# Side-chain replacements in a minibinder against a ChrR-like cupin

The binder covered a surface of a ChrR-like cupin domain-containing protein made up mainly of strands and loops, where hydrophobic side chains lay among polar and charged ones. A loop near the binder's N-terminus ran along a target strand, and its two helices lay across the neighbouring surface.

Target sequence: MPEAPTTEPWAGTPPVPHALRPDAKPEAYMAKIAEGDEKLWVPIVEDVYSKPVWISPSLNMWADVLMAKKPCIVNRHYHPKPIWAYTISGKWAYLEHDWTATAGDFIFETPGESHTLVSYEHPDPMKVFFVVSGPLMWLDEEGNSVGHYDVFDYMRDAREHYEKVGLGADYVDTLIR

Starting binder: GRSGIQVFPPDDPELREEFLRALRQLDDAEEALARSESRSSTESRSSTRRRRRRIRELKQQLLELQDRWMRQQ

Co-folded model of the target and the binder:
């Protein structure tokens, strides 16, 4: 019987012979996603940043830590696909909903709902881990779509920033899955 | 070109002061409701409805501020 092509022996137990999935993108690991070199944080505006964690152009999705050091609003928008959010620190809400979120809170965001994110004054900066489905579709007060922001806009902004700060635009490529 | 993520704090100092004031009031109102609900066996239903109405009004003020800023852009 032919040997499995490549397995490492484990002390005391045999390895699983076909653990590799070479057609899949490799796993991704990032330690302490809410921290790190200040250069990793892509500025959106003064005092508001995104730190990319994972980016999927084919899915039009990304994951990041959104940080607001001072109160702000992310303007009214909707997504045609779901969003997942876990709050690391600070306090925030969507003005269209009755809940507020603080550290430890999780939100599943239903596609198509109008969202206006507000970050509150708080001793800790707002830090939220998002898994984002693009696009964000910007809405005016009458509910008309007036623009969009998707994973390709996100990658452009991240590449521009990483080039500017000396990490190189190709750092984004290490995050693509 | 494509636009970036749309974030408000406004450049207009008057709108920024309005925003921070309304936000502080909203935060205070939400904290007050949360405290009264934890003691709620004595809180009247009309008082709770009044507190929730105030919160909704403050959220509408914040939405109006965003809309005013967007119209100025």
């Amino acid at each position: 019987m032919p040997e499995a092509p490549t397995t490492e022996p484990w002390a005391g137990t045999p390895p699983v012979p076909h653990a590799l999935r070479p057609d899949a993108k490799p796993e991704a690991y990032m330690a302490k996603i809410a921290e790190g070199d200040e250069k990793l944080w892509v500025p959106i505006v003064e005092d508001v940043y995104s730190k990319p964690v994972w980016i999927s152009p084919s899915l039009n999705m990304w994951a990041d830590v959104l940080m607001a050091k001072k109160p702000c609003i992310v303007n009214r928008h909707y997504h045609p696909k779901p969003i997942w959010a876990y709050t690391i620190s600070g306090k925030w809400a969507y003005l269209e909903h009755d809940w507020t979120a603080t550290a430890g809170d999780f939100i599943f965001e239903t596609p198509g709902e109008s969202h206006t994110l507000v970050s509150y004054e708080h001793p800790d900066p707002m830090k939220v881990f998002f898994v984002v489905s693009g696009p964000l579709m910007w809405l005016d007060e009458e509910g008309n779509s007036v623009g969009h922001y998707d994973v390709f806009d996100y990658m452009r902004d991240a590449r521009e920033h990483y080039e500017k700060v000396g990490l190189g635009a190709d750092y984004v490529d290490t995050l693509i899955r | 070109g494509r636009s970036g993520i749309q974030v408000f704090p406004p450049d207009d100092p008057e709108l920024r002061e309005e925003f921070l004031r309304a936000l502080r009031q909203l935060d205070d109102a939400e904290e007050a409701l949360a405290r009264s609900e934890s003691r709620s066996s004595t809180e009247s239903r009309s008082s709770t409805r009044r507190r929730r109405r105030r919160i909704r009004e403050l959220k509408q003020q914040l939405l109006e501020l965003q809309d005013r800023w967007m119209r100025q852009q």

All structures and outcomes here were computed, with no affinity measurements behind them. Each step was made on, and compared with, the best design so far, called the template.

## Step 1: L63P

Binder L63, in helix 2, packed against target L95 and T116. The predicted effect of proline was negative. P63 kept only the L95 contact, and binder Q66 lost its hydrogen bond to the target R76 backbone. Proline lacks an amide hydrogen and probably disturbed the helix.

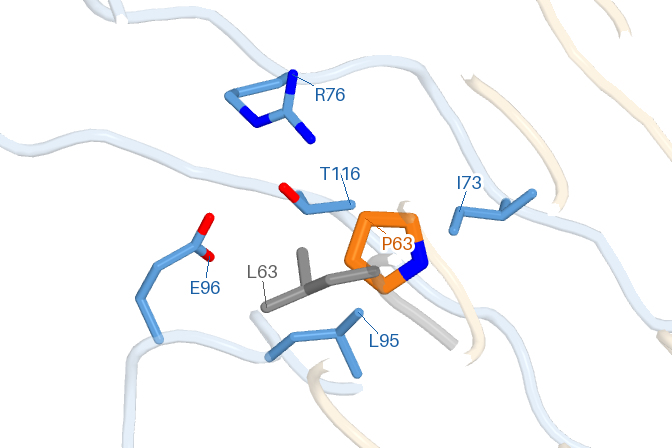
L63P near target L95 and T116, with the old side chain gray, the new one orange and target residues blue. Each close-up shows one of several predicted models, with close polar atoms joined by dashes; some don't hold up in repeat predictions, and the text doesn't count them.

## Step 2: F19Y/D27I/L62F

Binder F19 rested on target P71, C72, I73 and V118, D27 formed a salt bridge with target K91, and L62 touched target L95. Predicted binding was greatly reduced. No reliable pose emerged, so any role for the added hydroxyl, lost charge or extra bulk remained unresolved.

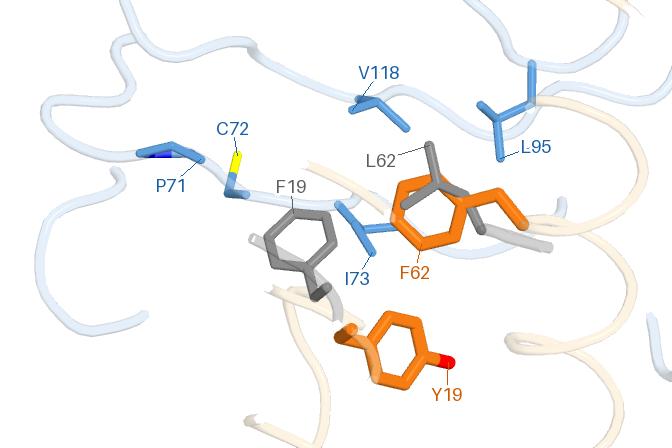
F19Y and L62F with target P71, C72, I73, L95 and V118.

## Step 3: R2A

Near the binder's N-terminus, R2 hydrogen-bonded to target H148 and touched D153. Alanine was predicted to be harmless, and the template was retained. A2 made no persistent contact, suggesting that the arginine had contributed little.

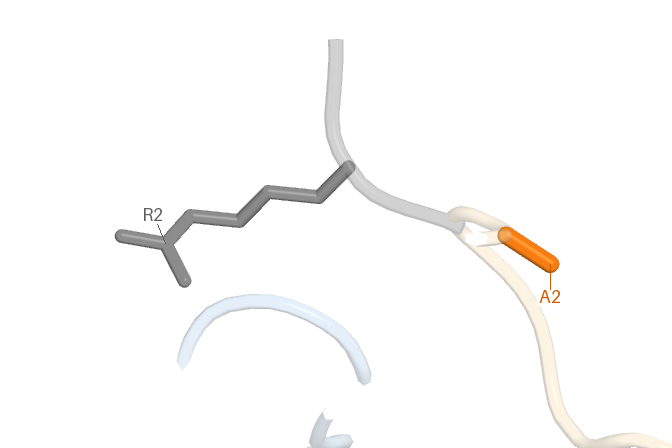
R2A, with the old binder laid onto the new pose and no target residue close enough to draw.

## Step 4: E64D/L65I/Q66N

In binder helix 2, E64 and L65 had no lasting contact with the target, while Q66 touched target N75 and hydrogen-bonded to the R76 backbone. The modelled interface improved, and this design became the template. N66 packed on target I73 and hydrogen-bonded to N75, as did binder Q6, whereas D64 and I65 still made no steady contact. The shorter amide may have fitted better, although no replacement was tested alone.

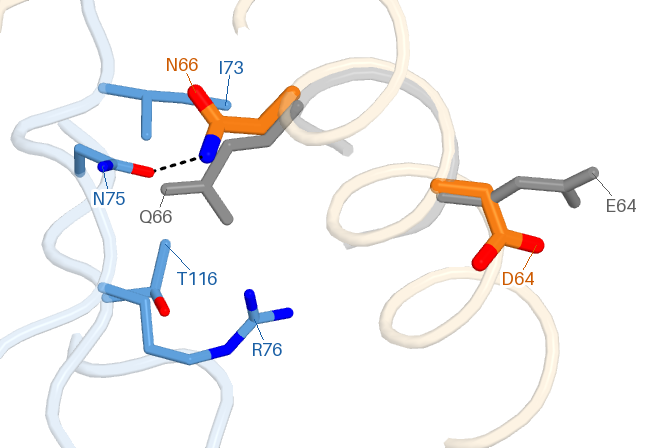
Q66N and E64D with target I73, N75, R76 and T116.

## Step 5: F19S

The ring of binder F19, in helix 1, covered the target patch of P71, C72, I73 and V118. With serine, the design scored far below the template. S19 had no stable contact, and binder R24 lost its salt bridge to target E121. A small polar side chain probably left this hydrophobic patch poorly covered.

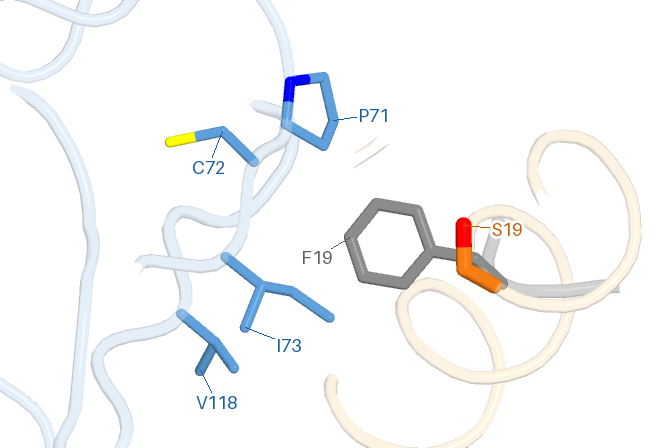
F19S beside target P71, C72, I73 and V118.

## Step 6: F8R/P10A/E30D

Binder F8 packed on target I73 and paired with its backbone, P10 had no steady contact, and E30 hydrogen-bonded to target Y120. The combination was predicted to be harmful. R8 kept the backbone pairing but traded the packing for a hydrogen bond to target N75. A10 bonded to the target P71 backbone, and D30 to target T100 and Y120. The added polar contacts may not have compensated for the missing ring.

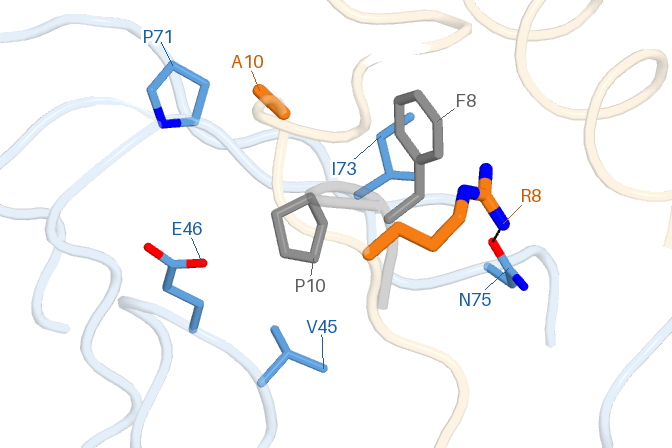
F8R and P10A with target V45, E46, P71, I73 and N75.

## Step 7: Q6L/F8D/D67E

Binder Q6 and F8 paired with the backbone at target N75 and I73, and D67 formed a salt bridge with target R76. The modelled interface deteriorated. The pose shifted and both backbone pairings disappeared, while E67 lost the bridge but stayed near the like-charged target E141. The loop's slippage was a plausible cause, though it could not be assigned to one replacement.

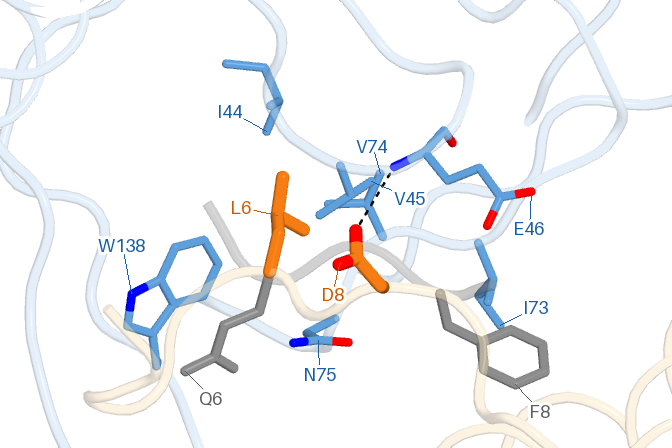
Q6L and F8D with target E46, I73, N75 and W138.

## Step 8: L63Y

Binder L63 lay against target L95 and T116. Tyrosine left predicted binding essentially unchanged and was not carried forward. Y63 preserved that packing and added a hydrogen bond to target E96. The site apparently had room for a ring, but the extra bond brought no evident benefit.

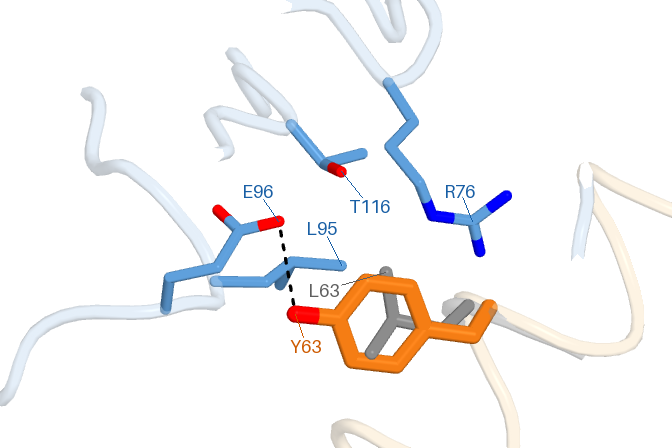
L63Y with target R76, L95, E96 and T116.

## Step 9: Q6I/L20I/K59H

Binder Q6 bonded to target N75 and touched W138, L20 touched target P71, and K59 packed on target L95 while bonding to the H97 backbone. This variant scored about level with the template, which stayed in place. I6 kept the backbone pairing, I20 still met P71, and H59 bonded to the L95 backbone. Preserved packing and main-chain bonds probably explained the tolerance.

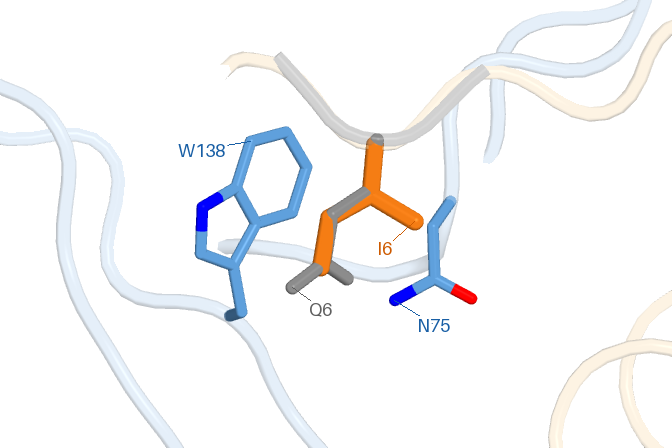
Q6I beside target N75 and W138.

## Step 10: I5Y

In the binder loop, I5 sat against target I44, W138 and Y149. The predicted effect of tyrosine was neutral, so isoleucine remained. Y5 gave up the W138 packing but reached target V74 and L136, apparently exchanging one hydrophobic fit for a comparable one.

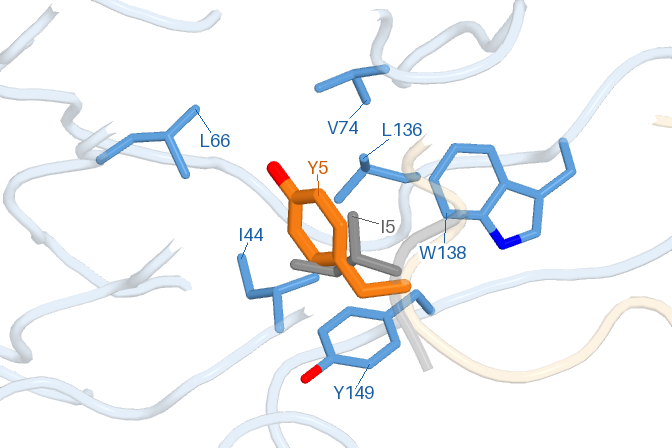
I5Y among target I44, V74, L136, W138 and Y149.

## Step 11: V7Y/R24N/K59W

Binder V7 nestled against target I44, V45 and C72, R24 paired with target E121, and K59 contacted target L95 and H97. The predicted effect was strongly negative. The binder could not be placed with confidence. Crowding at position 7 was conceivable, but there were no contacts from which to judge.

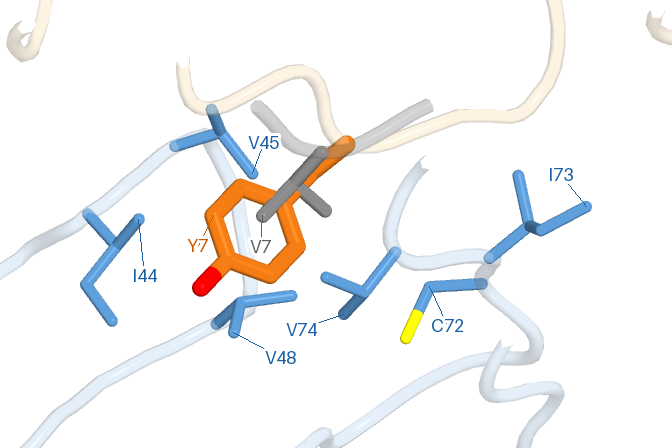
V7Y with target I44, V45, V48 and C72.

## Step 12: E30Q

Binder E30, in helix 1, hydrogen-bonded to target Y120. Glutamine was predicted to be harmless, without displacing the template. Q30 kept the bond, which evidently did not require a charge.

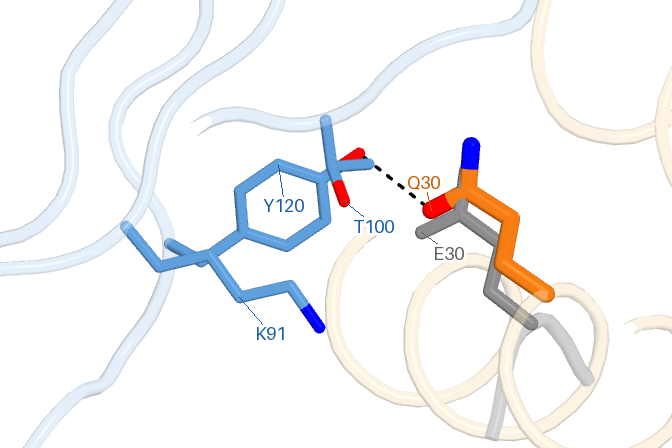
E30Q with target K91, T100 and Y120.

## Step 13: F8A/K59W/D67Y

Binder F8 covered target I73, K59 bonded to the target H97 backbone, and D67 paired with target R76. Together, the replacements were predicted to be very harmful. A8 retained only its backbone pairing, W59 packed on target L95 and E96, and Y67 bonded to the backbone of target L139 and D140. The lost packing, hydrogen bond and salt bridge could each have contributed.

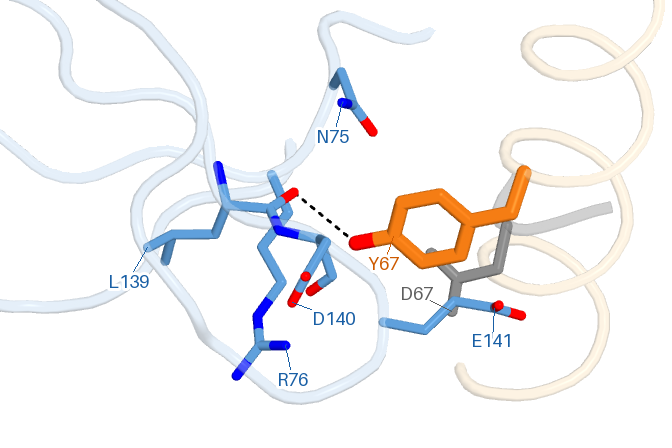
D67Y with target R76, L139, D140 and E141.

## Step 14: R16Y

Binder R16, in helix 1, only grazed target K70 and P71. With tyrosine, predicted binding was improved, and the variant became the template. Y16 hydrogen-bonded to the target P71 backbone, and binder K59 gained a bond to the target L95 backbone. The new bond to P71 probably helped, as may the removal of a positive charge near K70.

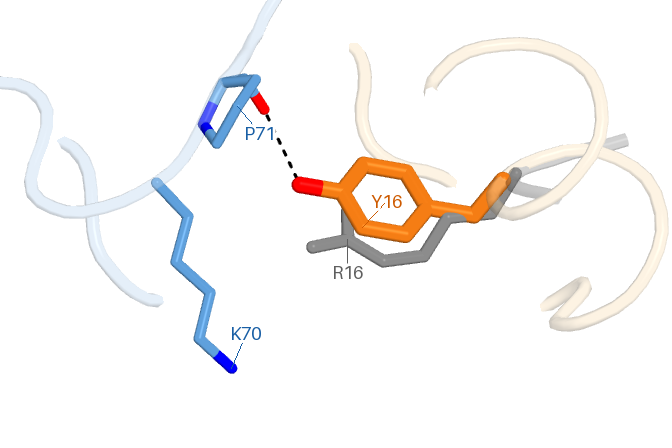
R16Y beside target K70 and P71.

## Step 15: R2K/F8D/D67S

Binder R2 now just brushed target R156, F8 lay on target I73, and D67 bridged to target R76. The design scored below the template. K2 had no regular contact, D8 kept both backbone pairing and contact with I73, and S67 lost the salt bridge. Since position 2 had tolerated alanine, the likelier causes were the missing bridge and a carboxylate against hydrophobic I73.

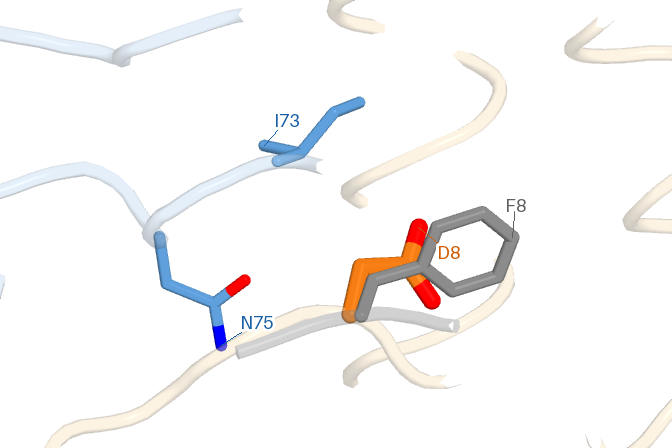
F8D with target I73 and N75.

## Step 16: S3N/K59T/R71Y

Binder S3 bonded through its backbone to target R156, K59 bonded to the backbone of target L95 and H97, and R71 paired with target E141. Predicted binding was reduced. N3 added hydrogen bonds to target H148 and D153, but T59 only packed on L95 and Y71 only on target D140. The polar contacts lost from helix 2 may have outweighed the gains near the terminus.

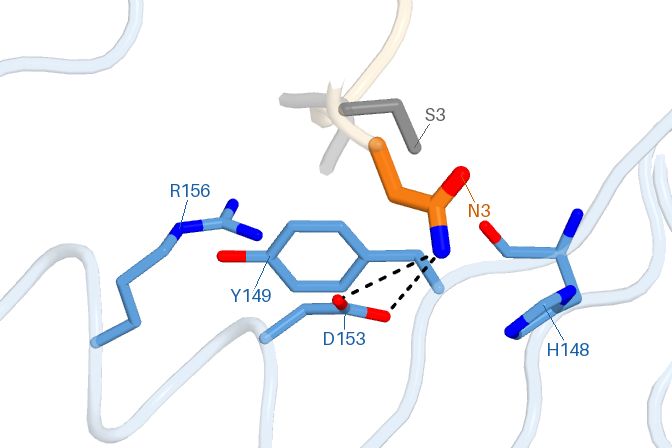
S3N with target H148, Y149, D153 and R156.

## Step 17: I5W/F8Y/F19I

Binder I5 touched target I44, W138 and Y149, F8 touched target I73, and F19 spanned target P71 to I73. The modelled interface deteriorated sharply. W5 added contacts with target V74 and L136, but Y8 stopped packing on I73, and I19 reached only I73. Reduced coverage of that patch would agree with F19S, although the replacements were not separated.

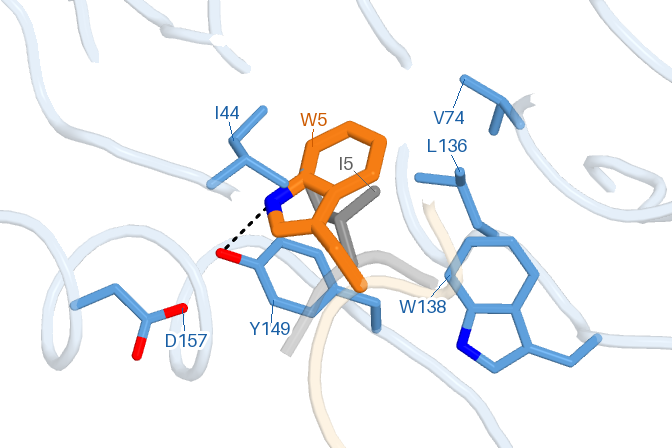
I5W among target I44, V74, L136, W138 and Y149.

## Step 18: I5M/Q6K/D27N

Binder I5 packed on target I44, W138 and Y149, Q6 bonded to target N75, and D27 formed a salt bridge with target K91. Predicted binding was about unchanged, and the template stood. M5 maintained the packing, K6 kept the backbone pairing, and N27 hydrogen-bonded to K91. Each seemed an adequate substitute.

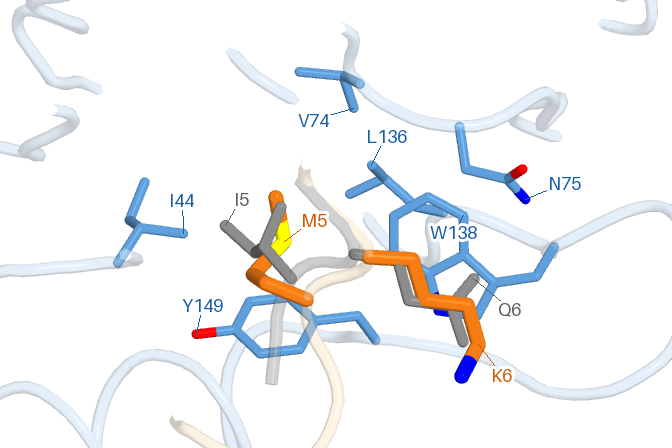
I5M and Q6K with target I44, N75, L136, W138 and Y149.

## The final design

The best design came from step 14 and carried R16Y/E64D/L65I/Q66N. It scored above the starting binder, and its interface was predicted with confidence.

Final binder: GRSGIQVFPPDDPELYEEFLRALRQLDDAEEALARSESRSSTESRSSTRRRRRRIRELKQQLLDINDRWMRQQ

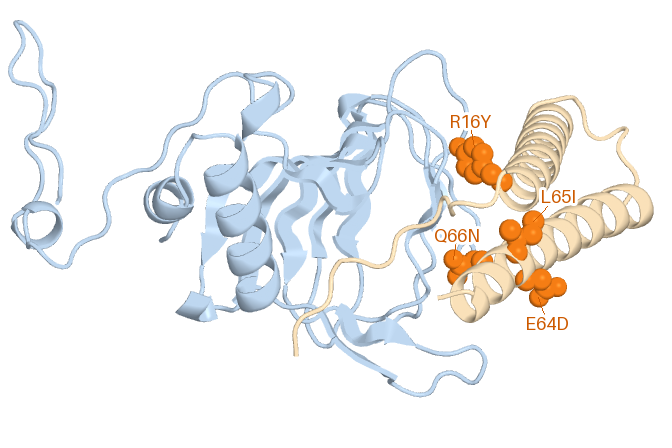
The final complex, with the target pale blue, the binder pale orange and side chains that differ from the start as orange spheres.

## What this target wants from a binder

The predictions favored hydrophobic cover over target P71 to I73, together with a loop paired to the backbone at target I73 and N75. Binder F19 had the clearest support, since serine alone was very harmful in the model. F8 also appeared worth keeping, and V7 more tentatively, although both were replaced only in combinations. Binder position 5 accepted isoleucine, tyrosine or methionine, and position 6 tolerated varied side chains when its backbone pairing survived.

Around this core, the predictions favored binder Y16 bonding to target P71, and N66 beside target N75, the latter tested only with D64 and I65. Leucine or tyrosine suited binder position 63, neutral amides could serve at 27 and 30, and the arginine at 2 was dispensable. The changes to avoid were proline at 63, a small polar residue at 19 and, less certainly, loss of the salt bridges from binder D67 and R71 to target R76 and E141.